Engineer: The target is the SWIB/MDM2 domain of Arabidopsis zinc finger CCCH domain-containing protein 19: SDETMEWASKELLDLVVHMRRGDRSFLPMLEVQTLLLAYIKRYNLRDPRRKSQVICDSRLQNLFGKSHVGHFEMLNLLDSHFLK

The starting antibody Fv, numbered sequentially along each chain, is: VH: QVQLVQSGAEVKKPGASVKVSCKAFGYTFTDYDMHWVRQAPGQGLEWVGWIDPESGNTNYAQKFQGRVTMTRDTSISTAYMELSRLRSDDTAVYYCARSEKNDRIFDIWGQGTMVTVSS VL: DIQMTQSPSSVSASVGDRVTIACRASESVRLLLNWYQQRPGKAPQLLIYAVMFHDSGVPSRFSGSGSGTDFTLTINSLQPEDFATYYCQQVYSRSPTFGGGTKLEIK

Predicted starting complex, target first:
Amino acid sequence: SDETMEWASKELLDLVVHMRRGDRSFLPMLEVQTLLLAYIKRYNLRDPRRKSQVICDSRLQNLFGKSHVGHFEMLNLLDSHFLK
Amino acid sequence: QVQLVQSGAEVKKPGASVKVSCKAFGYTFTDYDMHWVRQAPGQGLEWVGWIDPESGNTNYAQKFQGRVTMTRDTSISTAYMELSRLRSDDTAVYYCARSEKNDRIFDIWGQGTMVTVSS
Amino acid sequence: DIQMTQSPSSVSASVGDRVTIACRASESVRLLLNWYQQRPGKAPQLLIYAVMFHDSGVPSRFSGSGSGTDFTLTINSLQPEDFATYYCQQVYSRSPTFGGGTKLEIK
Repeated sequence: SDETMEWASKELLDLVVHMRRGDRSFLPMLEVQTLLLAYIKRYNLRDPRRKSQVICDSRLQNLFGKSHVGHFEMLNLLDSHFLK
Repeated sequence: QVQLVQSGAEVKKPGASVKVSCKAFGYTFTDYDMHWVRQAPGQGLEWVGWIDPESGNTNYAQKFQGRVTMTRDTSISTAYMELSRLRSDDTAVYYCARSEKNDRIFDIWGQGTMVTVSS
Repeated sequence: DIQMTQSPSSVSASVGDRVTIACRASESVRLLLNWYQQRPGKAPQLLIYAVMFHDSGVPSRFSGSGSGTDFTLTINSLQPEDFATYYCQQVYSRSPTFGGGTKLEIK
């Protein structure tokens, strides 16, 4: 069934499907990083006072579990969302 | 206004030491890391090392281990870089640059300090 | 240390041209790449941080892209004030390293 064979967590797939207009196909980490940067830029989520920080919207808060996240922190948190 | 102001140009002989200062204005000195970057005439940028002004912890590029010491005085918001046993190929402009502690974005740079090493 | 290789080392172009500068890392630096502009006789200035985000006051004709090991800086519609040397910088490792620079000369 669909619940047992996904390559990513529900939260990461939500981001991927959103950015790729419904496409849920596997993406390697590098491509996910690119989508994440594009998402942050599209929704203007960078903190202008603290350039290292992202102000998470609801989707990123579901994904990372925090209201603010840094670059190294994002990489660490993102790893656990790859299920294969 | 956030600003880094460095000490003036230095002329040194081989074998001497030089100590360059970098004074911070307009922000909380201990909230940001301080980096040192040098640039030989006509050449690119070379990272020398950094200091955490809050703790005093340092990390130096391997090339400079044993010759560089980075310190700070938090009471006057000033960082220092001392380079010893100078050689002619240490001739460069030395910049300080601040960065955020988690992601190293060098958003403010000092004006640079020319250090000339000649016999 | 992570080695950063920039190409080309220099480029001559005319006002209005599009210029692309490449930066390649010896191993993945993920999202942690910045670009600096250095005008002659001046300190470097932050241009682009975290691959694609502009520092305050940076014109929209500058754009950055890439991830992992391969990154680009593109200048659309080159202006006379863009005459400078451009440096990429990885900040993934505890020993940040810069590319060798790309000198942009206006014909």

What is the site like?

Analyst: The target offers a hydrophobic helical patch around Leu37, Phe72 and Leu75, beside a basic loop carrying Arg46, Arg50 and Lys51. The light chain covers the patch, and both chains meet the loop. All structures and effects of edits here are computed, not measured.

Engineer: Take heavy-chain glutamate 100 to aspartate, with light-chain leucine 31 to tyrosine and phenylalanine 53 to aspartate. Does binding drop?

Analyst: No, it is predicted to hold steady. Heavy-chain Asp100 keeps the salt bridge to target Arg50. Light-chain Tyr31 adds target His71 and Leu75, while light-chain Asp53 trades packing on target Ile40 and Lys41 for an Arg46 salt bridge. Gains and losses may cancel. The start remains the parent sequence.

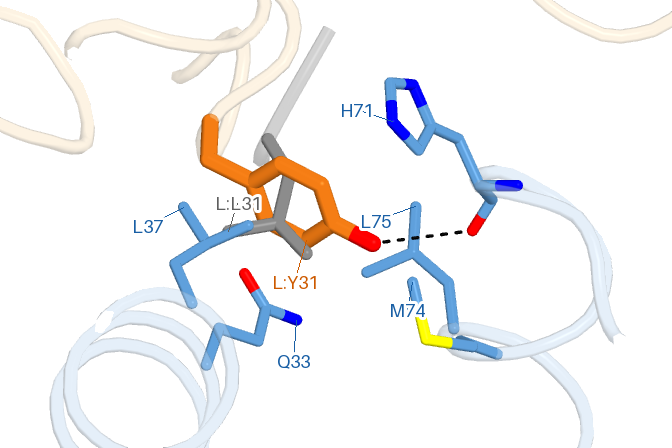
Light-chain leucine 31 (gray) to tyrosine (orange), with target Gln33, Leu37, His71 and Leu75 (blue). Throughout, dashed lines are the polar contacts of just the one model drawn; the text follows the consensus of the predictions, so the two can differ.

Engineer: What happens with heavy-chain aspartate 107 to leucine?

Analyst: Predicted binding goes down. Leucine cannot keep this CDR-H3 salt bridge to target Lys51, though the mutant's pose is too uncertain to interpret.

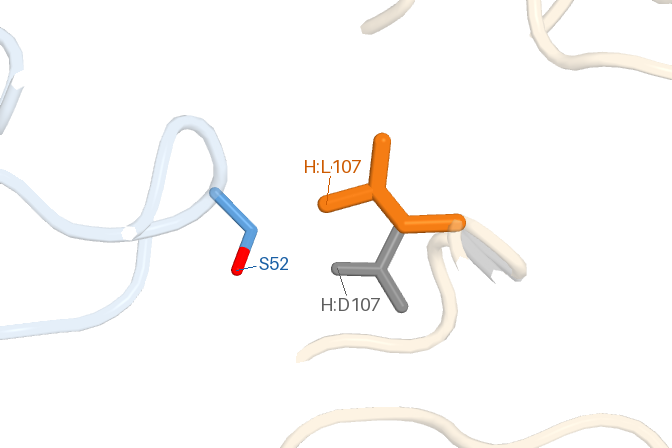
Heavy-chain aspartate 107 to leucine near target Ser52, with the old binder overlaid on the new pose.

Engineer: Tighter or looser after heavy-chain asparagine 102 to aspartate, with light-chain methionine 52 to isoleucine and valine 91 to glutamate?

Analyst: Tighter, by prediction, and this becomes the parent sequence. Heavy-chain Asp102 gains a hydrogen bond to target Gln53. Light-chain Ile52 still rests against target Leu37 and Lys41, adding a backbone hydrogen bond to the latter. Light-chain Glu91, like valine, only grazes target Phe72. No single edit can take the credit.

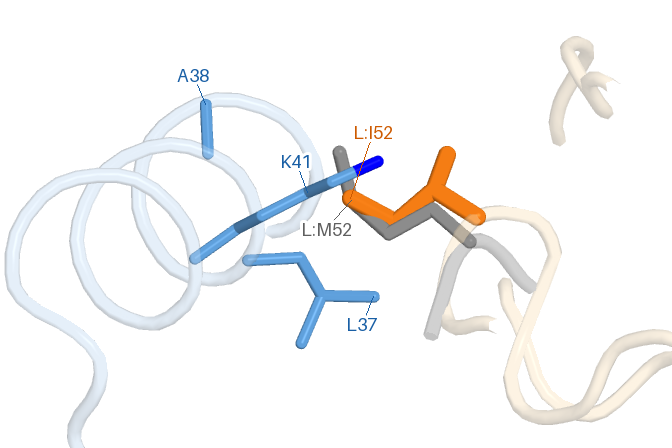
Light-chain methionine 52 to isoleucine, with target Leu37, Ala38 and Lys41.

Engineer: Judge heavy-chain aspartate 107 to valine: does binding drop?

Analyst: No, modelled binding holds, and the parent sequence stays. Here the aspartate merely packs against target Lys51, which valine also does, perhaps explaining the tolerance.

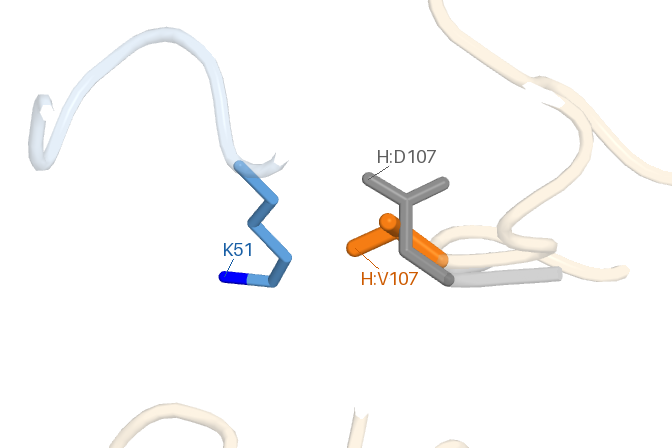
Heavy-chain aspartate 107 to valine, with target Lys51.

Engineer: What happens with light-chain isoleucine 52 to methionine and aspartate 55 to methionine?

Analyst: Binding is expected to fall. Light-chain Met52 keeps isoleucine's contacts, but Met55 replaces a salt bridge to target Lys51 with plain packing. The lost charge pair is a plausible cause, though not isolated.

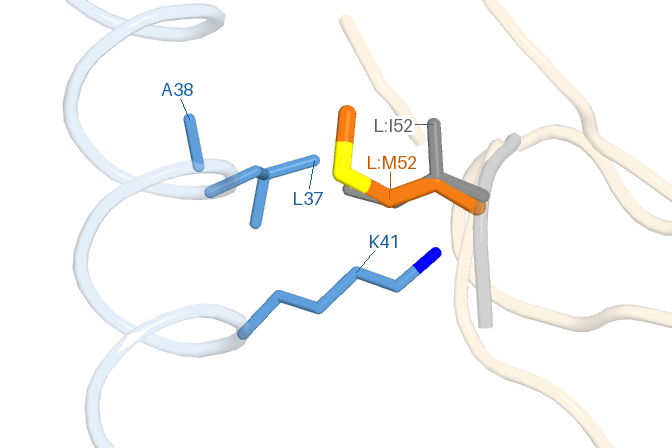
Light-chain isoleucine 52 to methionine, with target Leu37, Ala38 and Lys41.

Engineer: Tighter or looser after heavy-chain aspartate 107 to tyrosine?

Analyst: Looser, in the model. Tyrosine still meets target Lys51 and bonds to the Ser52 backbone, while heavy-chain Glu100 loses its hydrogen bonds to both. The valine mutant loses those too without penalty, so the larger ring may be the problem.

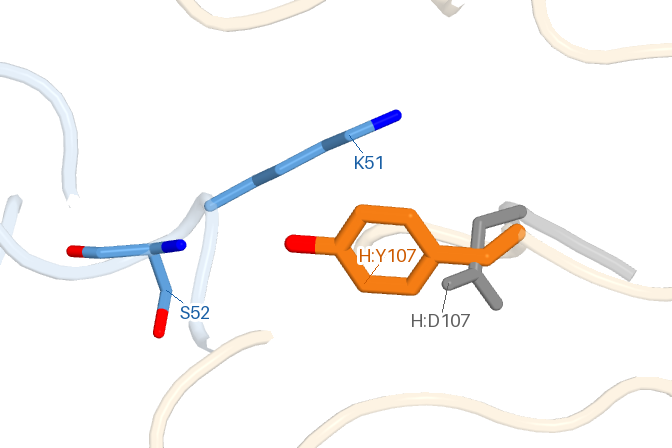
Heavy-chain aspartate 107 to tyrosine, with target Lys51 and Ser52.

Engineer: Judge heavy-chain aspartate 103 to serine with light-chain arginine 30 to glutamine: does binding drop?

Analyst: No, predicted binding climbs sharply, giving a new parent sequence. Heavy-chain Ser103 eases away from target Ser52, and light-chain Gln30, like arginine, only skims target Leu30, Gln33 and Leu75. These contacts don't explain so large a gain.

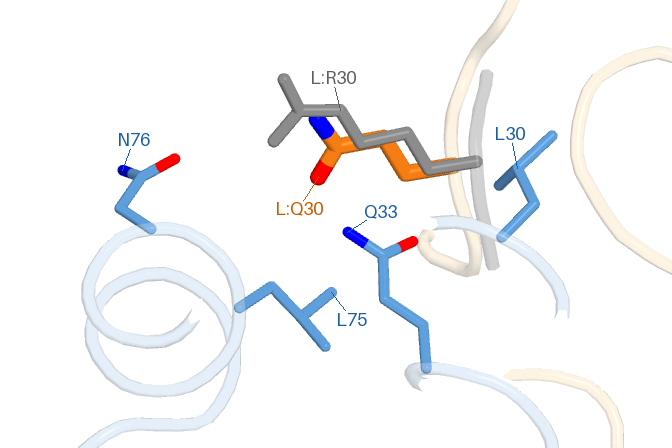
Light-chain arginine 30 to glutamine, with target Leu30, Gln33, Leu75 and Asn76.

Engineer: What happens with light-chain glutamine 30 to arginine and isoleucine 52 to methionine?

Analyst: Computed binding falls steeply. Light-chain Arg30 gains a salt bridge to target Asp79 and a hydrogen bond to the Leu75 backbone, while light-chain Met52 loses the backbone bond to target Lys41. Added contacts need not mean a better design.

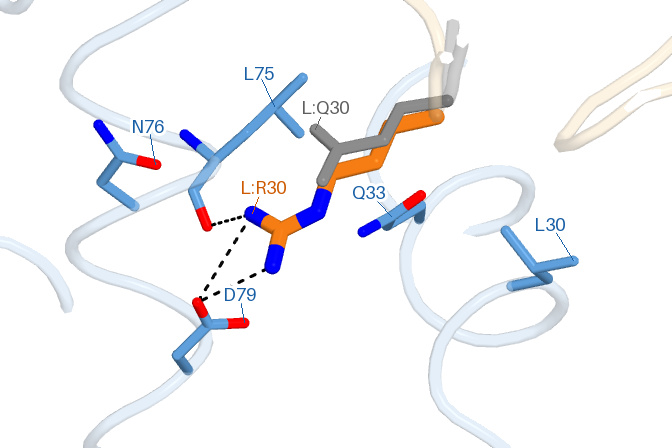
Light-chain glutamine 30 to arginine, with target Gln33, Leu75 and Asp79.

Engineer: Tighter or looser after light-chain tyrosine 92 to leucine?

Analyst: Tighter, as modelled, and the edit is kept. This CDR-L3 tyrosine only brushes target Phe72, and leucine makes no lasting contact. However, heavy-chain Arg104 now packs against target Phe72, and light-chain Glu91 hydrogen-bonds to target His71. Removing the ring may let its neighbors settle.

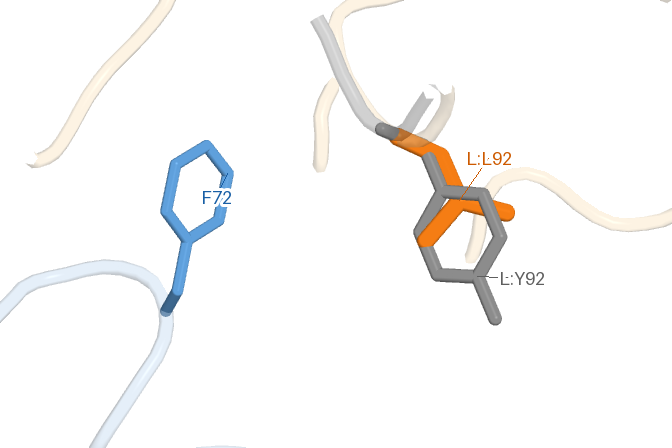
Light-chain tyrosine 92 to leucine, with target Phe72.

Engineer: Judge light-chain glutamine 30 to arginine alone: does binding drop?

Analyst: Yes, it is predicted to drop. In this parent sequence, glutamine packs against and hydrogen-bonds to target Gln33, whereas arginine bonds to target Asn76. A shorter, neutral amide seems to suit this edge of the patch.

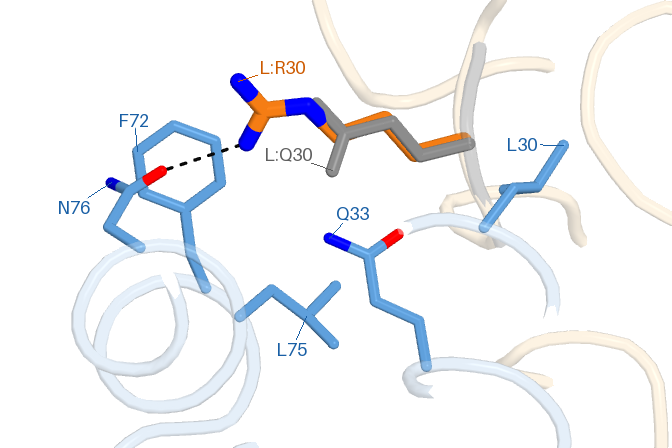
Light-chain glutamine 30 to arginine, with target Gln33, Leu75 and Asn76.

Engineer: What happens with light-chain glutamate 91 to histidine?

Analyst: Expected binding goes down. The hydrogen bond to target His71 disappears and contact with target Phe72 fades. A carboxylate is probably the better partner for that histidine.

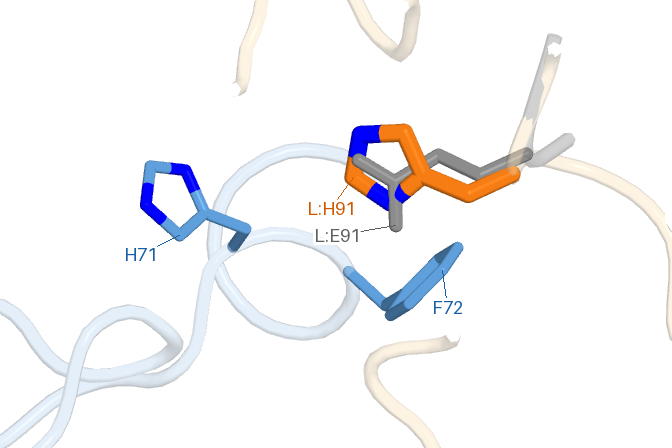
Light-chain glutamate 91 to histidine, with target His71 and Phe72.

Engineer: Tighter or looser after heavy-chain isoleucine 105 to tyrosine?

Analyst: Neither, really, by prediction, so isoleucine stays. Tyrosine firms up faint contacts with target Lys51 and His71 and hydrogen-bonds to the loop's backbone. But heavy-chain Glu100 loses its salt bridge to target Arg50 as heavy-chain Asp31 gains one, suggesting an even exchange overall.

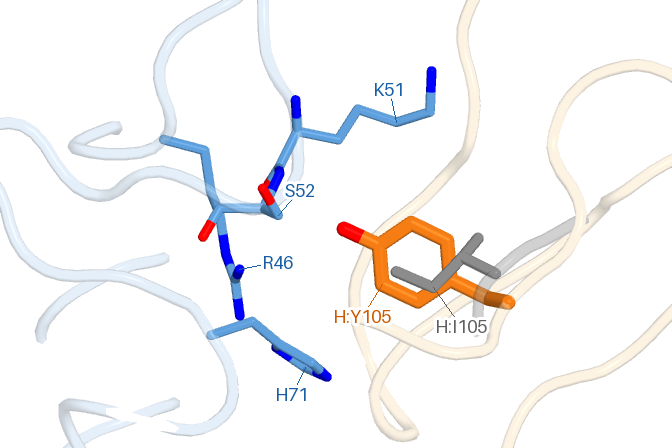
Heavy-chain isoleucine 105 to tyrosine, with target Lys51, Ser52 and His71.

Engineer: Judge light-chain isoleucine 52 to glycine: does binding drop?

Analyst: Yes, slightly, in the model. The backbone bond to target Lys41 survives, but packing against target Leu37 and Lys41 goes. That bond needs no side chain, which may limit the cost.

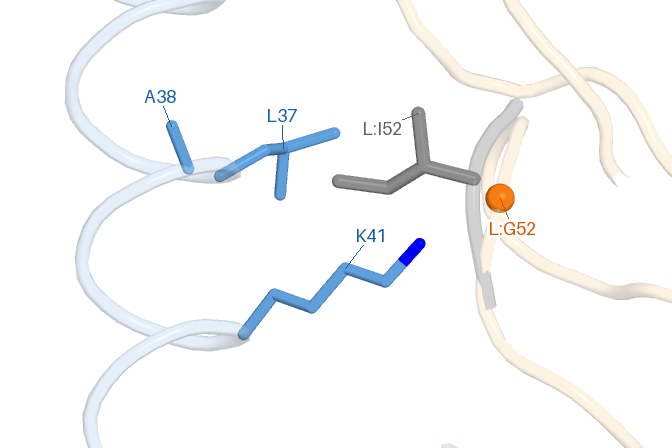
Light-chain isoleucine 52 to glycine, with target Leu37, Ala38 and Lys41.

Engineer: What happens with light-chain tyrosine 49 to glutamate and aspartate 55 to tryptophan?

Analyst: Predicted binding goes far down. The framework tyrosine lies against target Arg46 and Lys51; glutamate forms a salt bridge with the first but leaves the second. Tryptophan gives up the salt bridge to target Lys51 and finds no stable partner. Abandoning that lysine twice over may explain the fall.

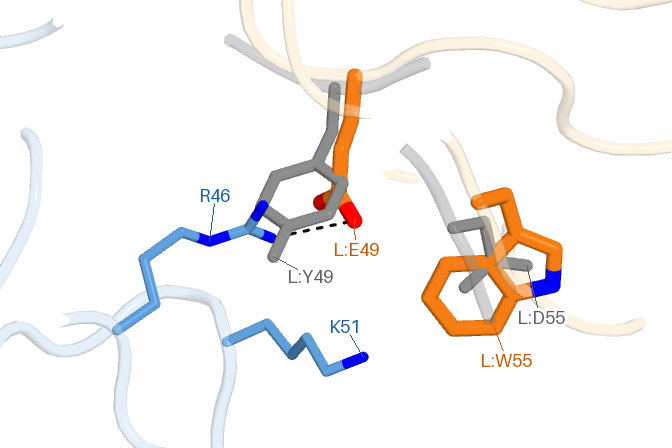
Light-chain tyrosine 49 to glutamate and aspartate 55 to tryptophan, with target Arg46 and Lys51.

Engineer: Tighter or looser after light-chain leucine 31 to valine?

Analyst: Tighter, as computed, making this the parent sequence. Valine keeps the contacts with target Gln33 and Leu37 and adds Leu75. Its compact, branched shape may seat CDR-L1 closer to the helices.

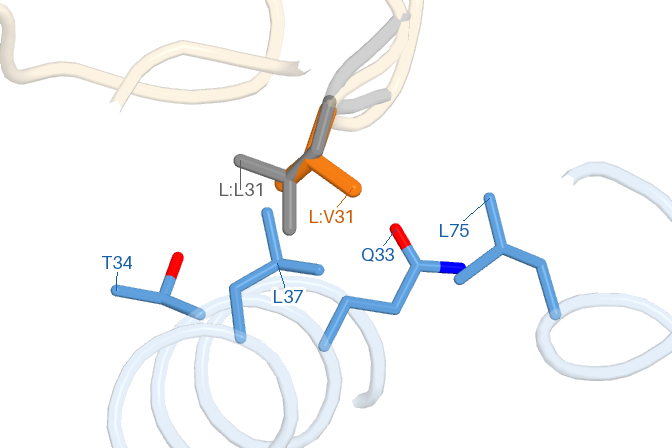
Light-chain leucine 31 to valine, with target Gln33, Thr34, Leu37 and Leu75.

Engineer: Judge light-chain tyrosine 49 to aspartate: does binding drop?

Analyst: No, predicted binding holds steady, and tyrosine stays. A salt bridge to target Arg46 apparently offsets lost packing against Arg46 and Lys51. This hints that replacing light-chain Asp55 drives the fall in the tryptophan mutant.

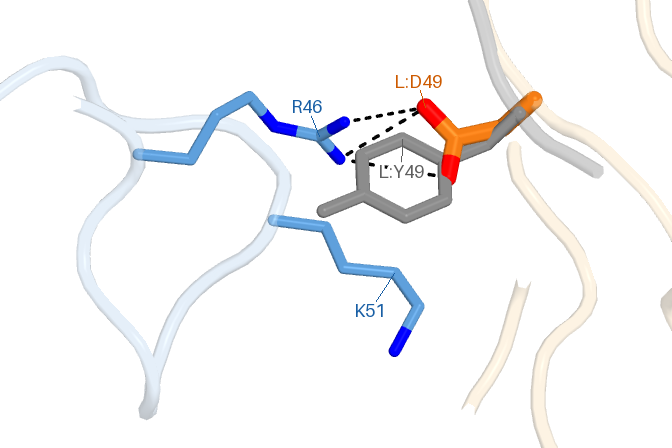
Light-chain tyrosine 49 to aspartate, with target Arg46 and Lys51.

Engineer: Which design comes out best?

Analyst: The one with heavy-chain Asp102 and Ser103, plus light-chain Gln30, Val31, Ile52, Glu91 and Leu92. It has a confidently modelled interface and is predicted to bind far better than the start: VH: QVQLVQSGAEVKKPGASVKVSCKAFGYTFTDYDMHWVRQAPGQGLEWVGWIDPESGNTNYAQKFQGRVTMTRDTSISTAYMELSRLRSDDTAVYYCARSEKDSRIFDIWGQGTMVTVSS VL: DIQMTQSPSSVSASVGDRVTIACRASESVQVLLNWYQQRPGKAPQLLIYAVIFHDSGVPSRFSGSGSGTDFTLTINSLQPEDFATYYCQQELSRSPTFGGGTKLEIK

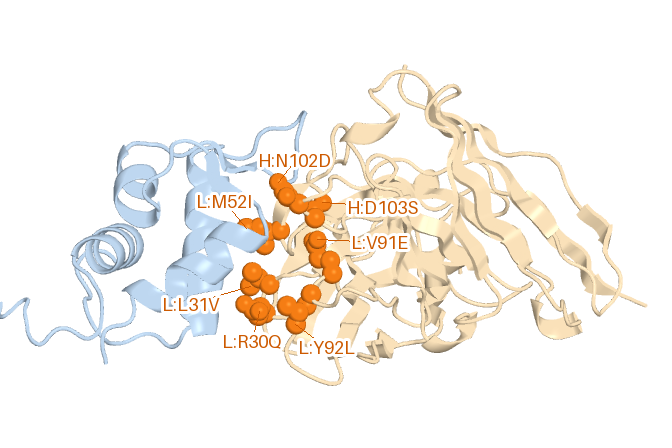
The final complex, target pale blue and binder pale orange, with side chains changed from the start as orange spheres.

Engineer: So what does this target want?

Analyst: Around its basic loop, the predictions favor acids: heavy-chain Glu100 for target Arg50, light-chain Asp55 for target Lys51, and possibly heavy-chain Asp102 for target Gln53. On the helical patch, they favor hydrophobic light-chain Val31, Leu32, Ile52 and Phe53. Light-chain Gln30 and Glu91 supply hydrogen bonds to target Gln33 and His71, and leucine is preferred over tyrosine at light-chain 92.

They disfavor light-chain Arg30 and His91, leucine or tyrosine at heavy-chain 107, and probably losing the acid at light-chain 55.